# Varying a minibinder against a Lachnospiraceae acetyltransferase

The target was an acetyltransferase from Lachnospiraceae.

Target sequence: MLKRRIRSVVVWLINHFLVGNYLWDLKRFLFNSVGISVGKNTKIVGPIKIGVCGDFKVGENCWIGENCCIYGNAEVIIGDNCDLAPNVCFATGTHKIGSHSRRAGKGYCEPIYIANGCWIGINTTFLAGITIGDGCIVGAESVVTKSFIQNQMVAGVPARIIRKLEDEGKTDEN

Starting binder, a 64-residue minibinder: MSDDDDFLSDDDDEEDIKVLKKMIKPIEKALKSSDDGGEAEKLRAILAHLRFILEFLKRRARRQ

The two are predicted to dock like this:
Amino acid sequence: MLKRRIRSVVVWLINHFLVGNYLWDLKRFLFNSVGISVGKNTKIVGPIKIGVCGDFKVGENCWIGENCCIYGNAEVIIGDNCDLAPNVCFATGTHKIGSHSRRAGKGYCEPIYIANGCWIGINTTFLAGITIGDGCIVGAESVVTKSFIQNQMVAGVPARIIRKLEDEGKTDEN
Amino acid sequence: MSDDDDFLSDDDDEEDIKVLKKMIKPIEKALKSSDDGGEAEKLRAILAHLRFILEFLKRRARRQ
Repeated sequence: MLKRRIRSVVVWLINHFLVGNYLWDLKRFLFNSVGISVGKNTKIVGPIKIGVCGDFKVGENCWIGENCCIYGNAEVIIGDNCDLAPNVCFATGTHKIGSHSRRAGKGYCEPIYIANGCWIGINTTFLAGITIGDGCIVGAESVVTKSFIQNQMVAGVPARIIRKLEDEGKTDEN
Repeated sequence: MSDDDDFLSDDDDEEDIKVLKKMIKPIEKALKSSDDGGEAEKLRAILAHLRFILEFLKRRARRQ
């Protein structure tokens, strides 16, 4: 499909002209046409800030709020049935801790994974290499510095477990 | 991967032209069915940009 050069132009056009609670299917089609995978019934408000080499995949039936930002060159993958409030940031780039003369040492990127059914609060930041399990709630204004298993409510800077969430719709599965 | 391999390579022009044509069609359809003047103005602006890029690539593909 189109390479990064045309993707950047198309993303810029969407971000400049199509921001808002409308034309959901057209936005989804345009993103998919340039390799940004957007699942069925997912609604993207826009803008989406994504770099030339960044990668973003989101599953089905999600809400992606305003000003979703993907920094760095590793992928961000979001599962199905997720709700992201505005200004959620995925920082896939980081550095090894260097000497006192330059603390930002060797740079590298690691992917970020959000599983299914998650609710991510406004102004949340995810650091490189984070995986969030199914059915988590991340409180507003959180900085997520480590991974969490399924069914956790986490919040804070750095985010910590507030409590375990119960699955009220139990089946034969956990 | 080299940056020289990604920028303005003629080898990709025919595929880029094909994809741009496919992208333009749904936008033209949305414009025809739009009753909102603000929405229509935005769709026309997007079409103008995509058509400009499409014509640039078409001209480059013909020049050899």

Nothing here was measured in a lab: every structure was computed, and every effect was judged from a prediction of the interface.

## Near the target's N-terminus and Phe17

The first mutation, D12M in the binder's second helix, was expected to leave affinity for the target intact. Asp12 had only grazed the target's Lys3, and Met12 did little more, brushing Lys3 and Arg5. Trading a negative charge for a flexible hydrophobic chain apparently mattered little with so loose a contact. The starting design remained the baseline.

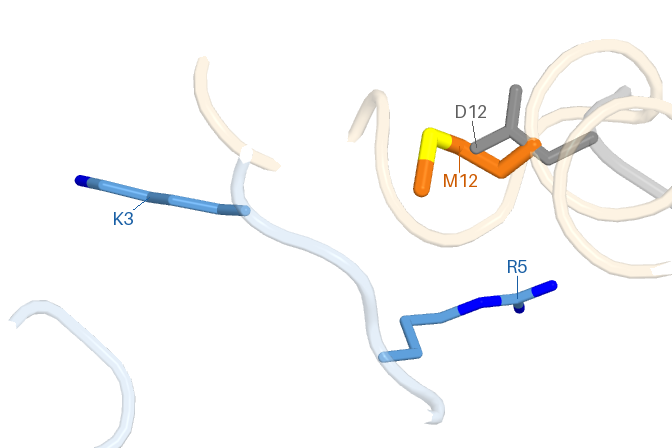
D12M near the target's Lys3 and Arg5, with the old side chain in gray, the new one in orange and target residues in blue. Throughout, dashed lines are the polar contacts of just the one model drawn; some don't hold up in repeat predictions, and the text doesn't count them.

K42E, in the binder's third helix, appeared to leave predicted affinity lower. Lys42 had rested against the target's Phe17, whereas with glutamate the binder could not be placed on the target with confidence. Lysine can lay its long hydrocarbon stem along an aromatic ring, and a shorter side chain of opposite charge may have been a poor substitute. The mutation was dropped.

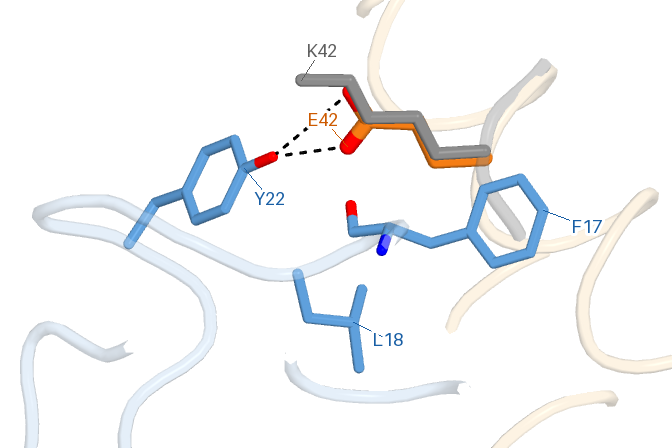
K42E with the target's Phe17, Leu18 and Tyr22.

The D6E variant was predicted to bind about as well as the baseline. Asp6, in the binder's first helix, had been just within reach of the target's Arg5, and glutamate kept its charge while adding one carbon. The variant's position on the target was uncertain, so the contacts could not explain the result. Asp6 stayed.

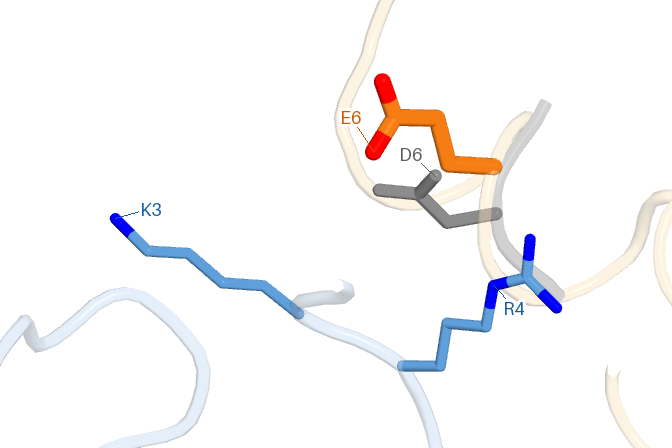
D6E with the target's Lys3 and Arg4.

## The target's hydrophobic face

The model suggested that P26M+L50Y hindered recognition of the target. In the baseline, Pro26 of the binder's second helix lay against the target's Phe29, and Leu50 of the third helix against the target's Leu13. The variant gave no dependable arrangement of the complex. Both replacements were larger and could have crowded these hydrophobic contacts, but the two effects could not be separated, and neither mutation was kept.

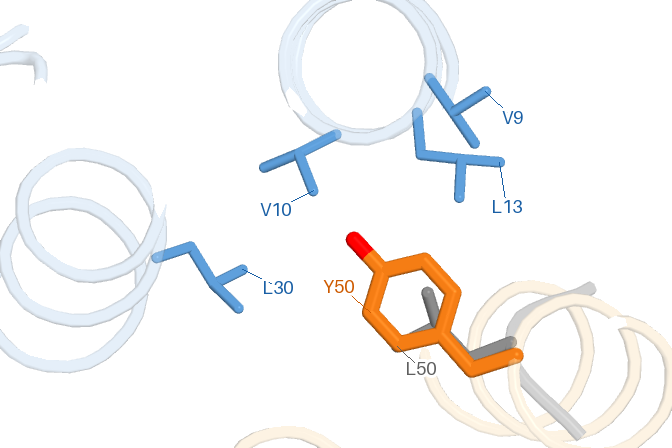
L50Y with the target's Val9, Val10, Leu13 and Leu30.

The I46W variant seemed, in the prediction, to bind less strongly than the baseline. Ile46, on the binder's third helix, had nestled against the target's Phe17 and Leu18. With tryptophan there, no reliable binding mode emerged. The position was still hydrophobic, so size was the likelier problem: a rigid double ring needs far more room than isoleucine. The starting design was retained.

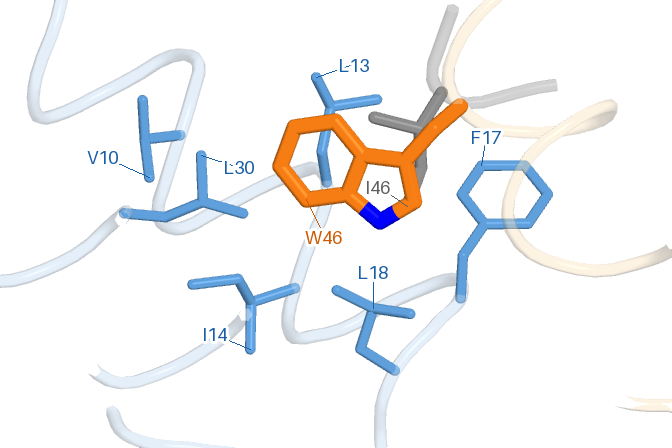
I46W among the target's Val10, Leu13, Ile14, Phe17, Leu18 and Leu30.

D12M+K42R was expected to raise affinity for the target. The binder's Met12 now leaned on the target's Leu2, replacing Asp12's faint contact with Lys3, while the binder's Val19 lost its contact with Leu2. Arg42 kept the packing that lysine had made against the target's Phe17, and added hydrogen bonds to the Phe17 backbone and to the target's Tyr22.

Arginine shares lysine's charge and hydrocarbon stem, but ends in a broad, flat group that can donate hydrogen bonds in several directions. Since D12M alone had been neutral, Arg42 was the more plausible source of the gain, although it was never tried by itself. Both mutations entered the baseline.

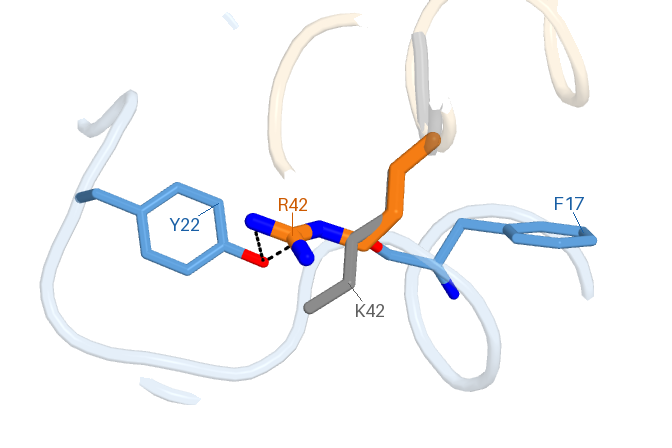
K42R with the target's Phe17 and Tyr22.

It appeared that I27V, in the binder's second helix, left computed affinity higher. Ile27 had pressed against the target's Leu26, while valine, one carbon smaller, only skimmed Leu26 and Leu30. Elsewhere, a salt bridge formed between the binder's Asp13 and the target's Arg5. Lighter contact was not an obvious route to improvement, but the smaller side chain may have let the helix settle more comfortably. Val27 was carried forward.

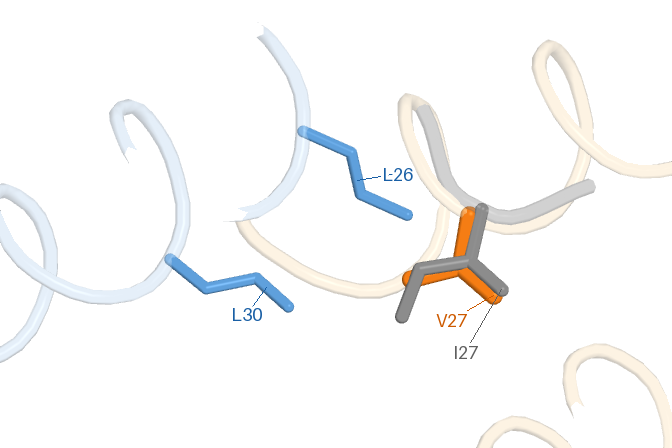
I27V beside the target's Leu26 and Leu30.

The K22L variant was predicted to bind less tightly than the baseline. Lys22, also in the binder's second helix, had made only glancing contact with the target's Phe29, and leucine did the same. The swap gave up a charge without gaining real hydrophobic packing, though the contacts did not show why it should do harm. Lys22 stayed.

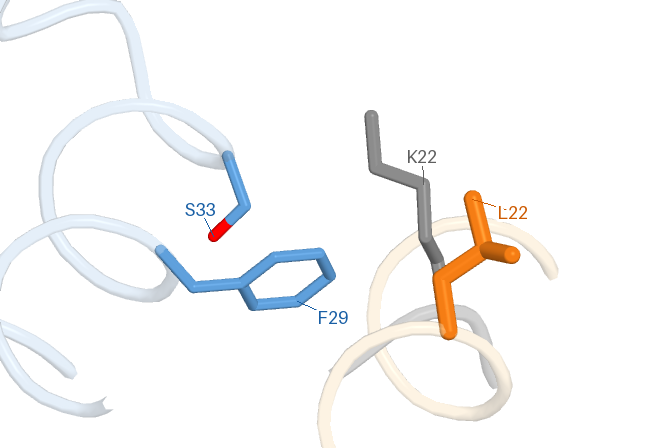
K22L near the target's Phe29 and Ser33.

According to the model, I46V enhanced recognition of the target. Valine sat against the target's Phe17 and Leu18 just as isoleucine had, so no new partner accounted for the gain. Taken with the tryptophan result, it suggested a tight space, best filled by a small branched side chain. Val46 joined the baseline.

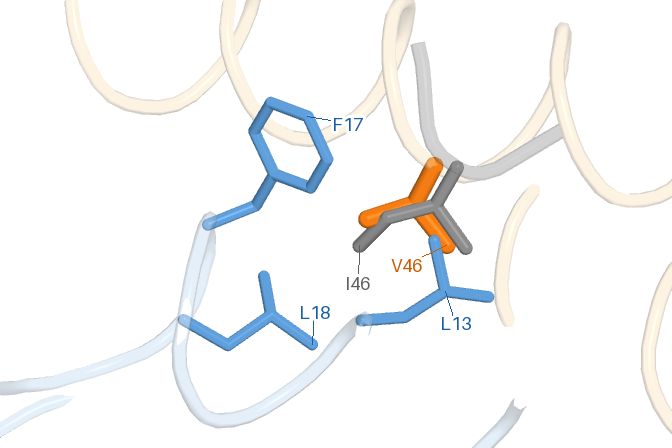
I46V with the target's Leu13, Phe17 and Leu18.

The P26L+A45V variant seemed to bind less strongly than the baseline in the model. Each larger binder residue kept its predecessor's partner on the target: Phe29 for Leu26, and Phe17 for Val45. The differences lay elsewhere. The binder's Val19 gained packing on the target's Ser33, and its Val46 on Leu13. However, the binder's His49 came away from Phe17, and its Asp13 and Asp16 lost their salt bridges to the target's Arg5.

Extra bulk against the aromatic rings may have nudged the binder out of its earlier fit. Neither mutation could be blamed individually, and both were discarded.

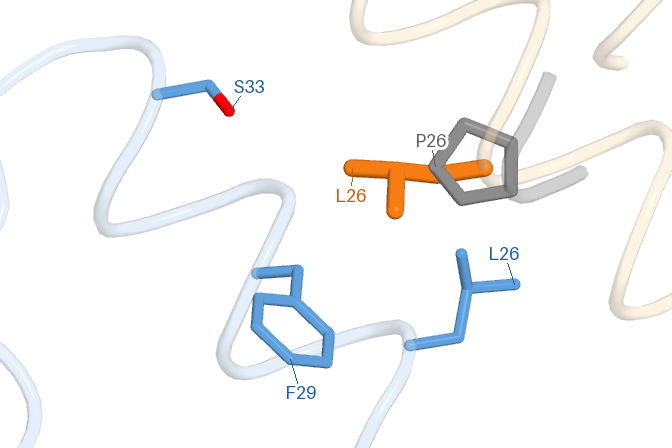
P26L with the target's Leu26, Phe29 and Ser33.

## Along the binder's second helix

D16M+V19Y was expected to lower affinity for the target sharply. The binder's Asp16 had formed a salt bridge with the target's Arg5 and packed against Ile6. Methionine kept the Ile6 contact and reached Leu2, but had no charge to offer Arg5. Val19 had lightly touched the target's Ile6 and Ser33, whereas the much larger Tyr19 lay against Leu2, Lys3 and Ile6.

The binder's Asp13 also lost its bridge to Arg5, and its Met23 gained the target's Ile6 but lost Ser33. The binder's Arg60 moved away from the like-charged Arg5, which should have helped. The new packing probably could not repay the lost charge pairing, though tyrosine's bulk may also have been responsible. The baseline was unchanged.

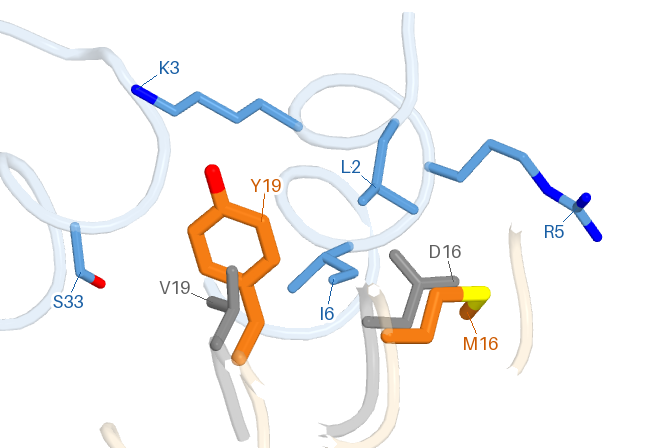
D16M+V19Y with the target's Leu2, Lys3, Arg5, Ile6 and Ser33.

M23N appeared to leave predicted affinity far lower. The binder's Met23 had stretched across the target's Val10, Leu30 and Ser33. Asparagine still touched Leu30 and made a hydrogen bond to Ser33, but it lost Val10, and the binder shifted on the target. A short polar side chain was probably unable to cover this largely hydrophobic patch, and the hydrogen bond did not compensate. Met23 stayed.

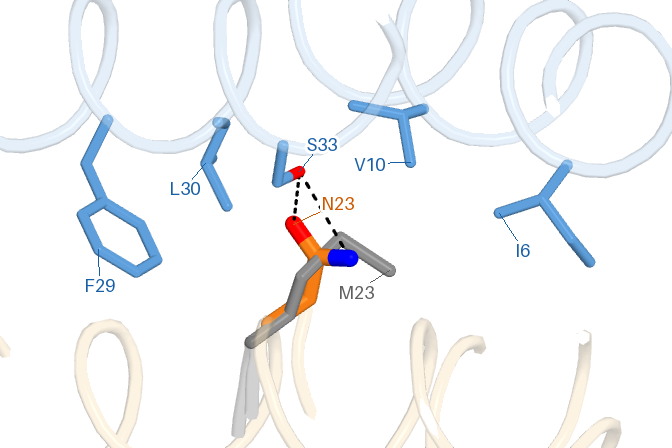
M23N among the target's Ile6, Val10, Phe29, Leu30 and Ser33.

The V27W+V46I variant was predicted to bind far less tightly than the baseline. The binder's Val27 had by then been resting on the target's Leu26, and its Val46 on Phe17 and Leu18. With both replaced, the complex could no longer be modelled with confidence. Returning to Ile46 undid an earlier gain, but that residue had previously been accommodated alongside Val27. This pointed to Trp27 as the main disruption, presumably because it was too large for the space by the target's Leu26. Both valines were retained.

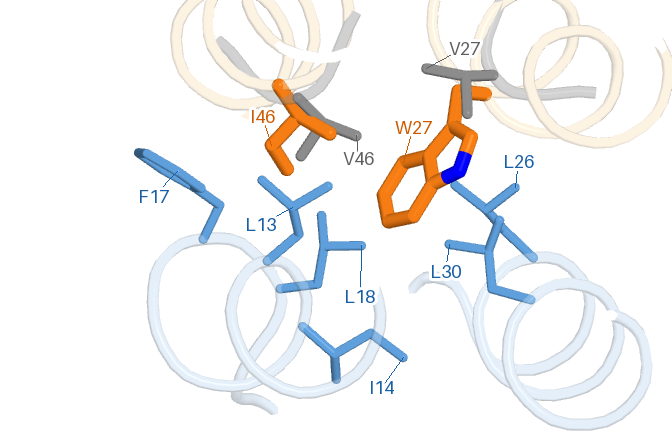
V27W+V46I laid onto the earlier design's pose, with the target's Leu13, Ile14, Phe17, Leu18, Leu26 and Leu30.

## Along the binder's third helix

The model suggested that R42Y severely hindered recognition of the target. The binder's Arg42 had packed against the target's Phe17 and Tyr22, hydrogen bonding to the backbone of the former and to the latter as well. Tyrosine left the binder without a trustworthy placement. Its rigid, neutral ring probably could not reproduce arginine's reach and bonding pattern. With both glutamate and tyrosine faring poorly, the site seemed to prefer a long, flexible, positively charged side chain. Arg42 stayed.

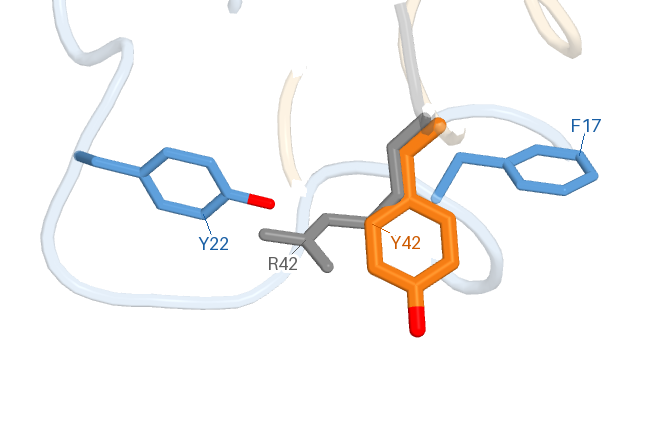
R42Y with the target's Phe17 and Tyr22.

The I53Y variant seemed, by prediction, to bind more strongly than the baseline. Ile53 had scarcely reached the target's Val9, while tyrosine packed against both Val9 and Ile6. Here an aromatic ring apparently had a gap to fill.

The neighboring contacts rearranged too. The binder's Asp16 switched its salt bridge from the target's Arg5 to Arg4, its Met12 settled against Arg4, and its Val19 packed on Ser33. The binder's Asp13 lost its bridge to Arg5, but Arg60 also moved clear of that residue's like charge. Tyr53 became part of the baseline.

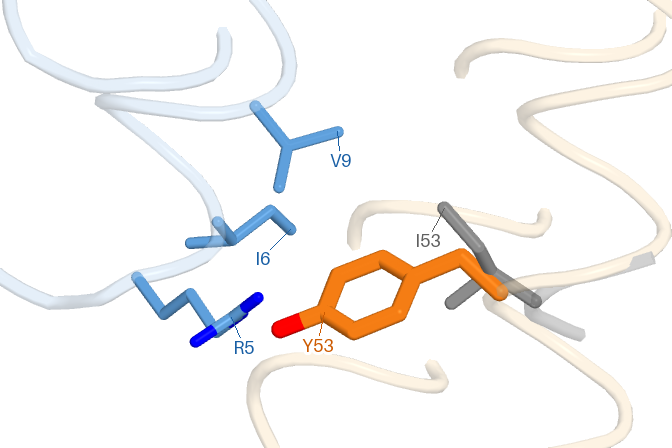
I53Y with the target's Arg5, Ile6 and Val9.

E39Q was expected to leave affinity essentially unchanged. The binder's Glu39 had lain against the target's Tyr22 and Leu23. Glutamine kept only Leu23, and the binder's Met23 lost a contact with the target's Ile6. The two side chains are nearly the same shape, so the result suggested that the charge contributed little here. Glu39 was retained.

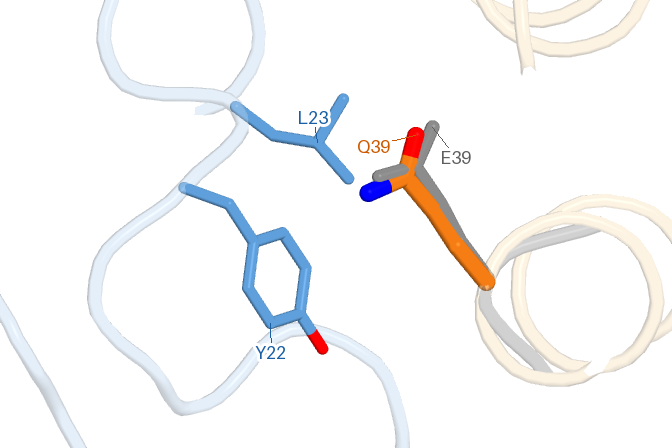
E39Q beside the target's Tyr22 and Leu23.

## The whole interface

The best design carried D12M+I27V+K42R+I46V+I53Y. It was predicted to bind far better than the starting design, with a confidently modelled interface.

Final binder sequence: MSDDDDFLSDDMDEEDIKVLKKMIKPVEKALKSSDDGGEAERLRAVLAHLRFYLEFLKRRARRQ

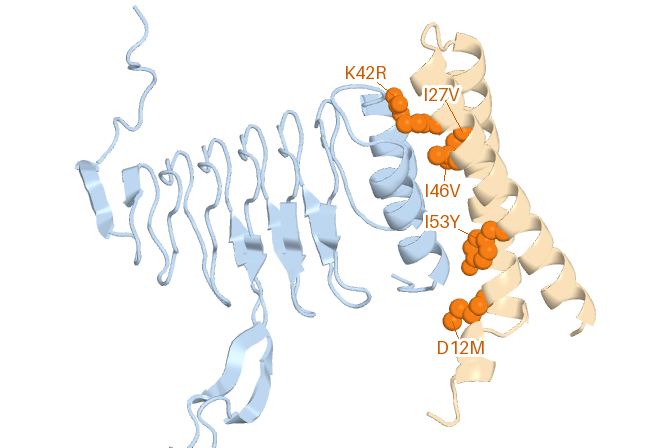
The whole final complex, with the target in pale blue, the binder in pale orange and the side chains that differ from the start as orange spheres.

The predictions favored a binder whose second and third helices covered the target's hydrophobic face with side chains sized to each spot. At binder position 23, a long hydrophobic methionine spanned the target's Ile6, Val10, Leu30 and Ser33. Small valines were preferred at position 27, against the target's Leu26, and at position 46, against Phe17 and Leu18. Position 53 had room for a tyrosine over the target's Ile6 and Val9. The binder's Pro26, Ala45, His49 and Leu50 supplied further packing against the target's Phe29, Phe17 and Leu13.

Among the polar contacts, the predictions favored arginine at binder position 42, where it could hydrogen bond to the target's Phe17 backbone and Tyr22. They were also consistent with keeping an acidic residue at position 16, facing the target's Arg4 and Arg5. Binder positions 6, 12 and 39 tolerated the single changes tried.

The predictions argued against tryptophan at binder positions 27 or 46, a short polar residue at 23, glutamate or tyrosine at 42, and leucine at 22. They also disfavored enlarging position 26 together with 45 or 50, and replacing Asp16 and Val19 together with methionine and tyrosine. Added bulk was most clearly favored at position 53, where the original side chain fell short of a hydrophobic patch.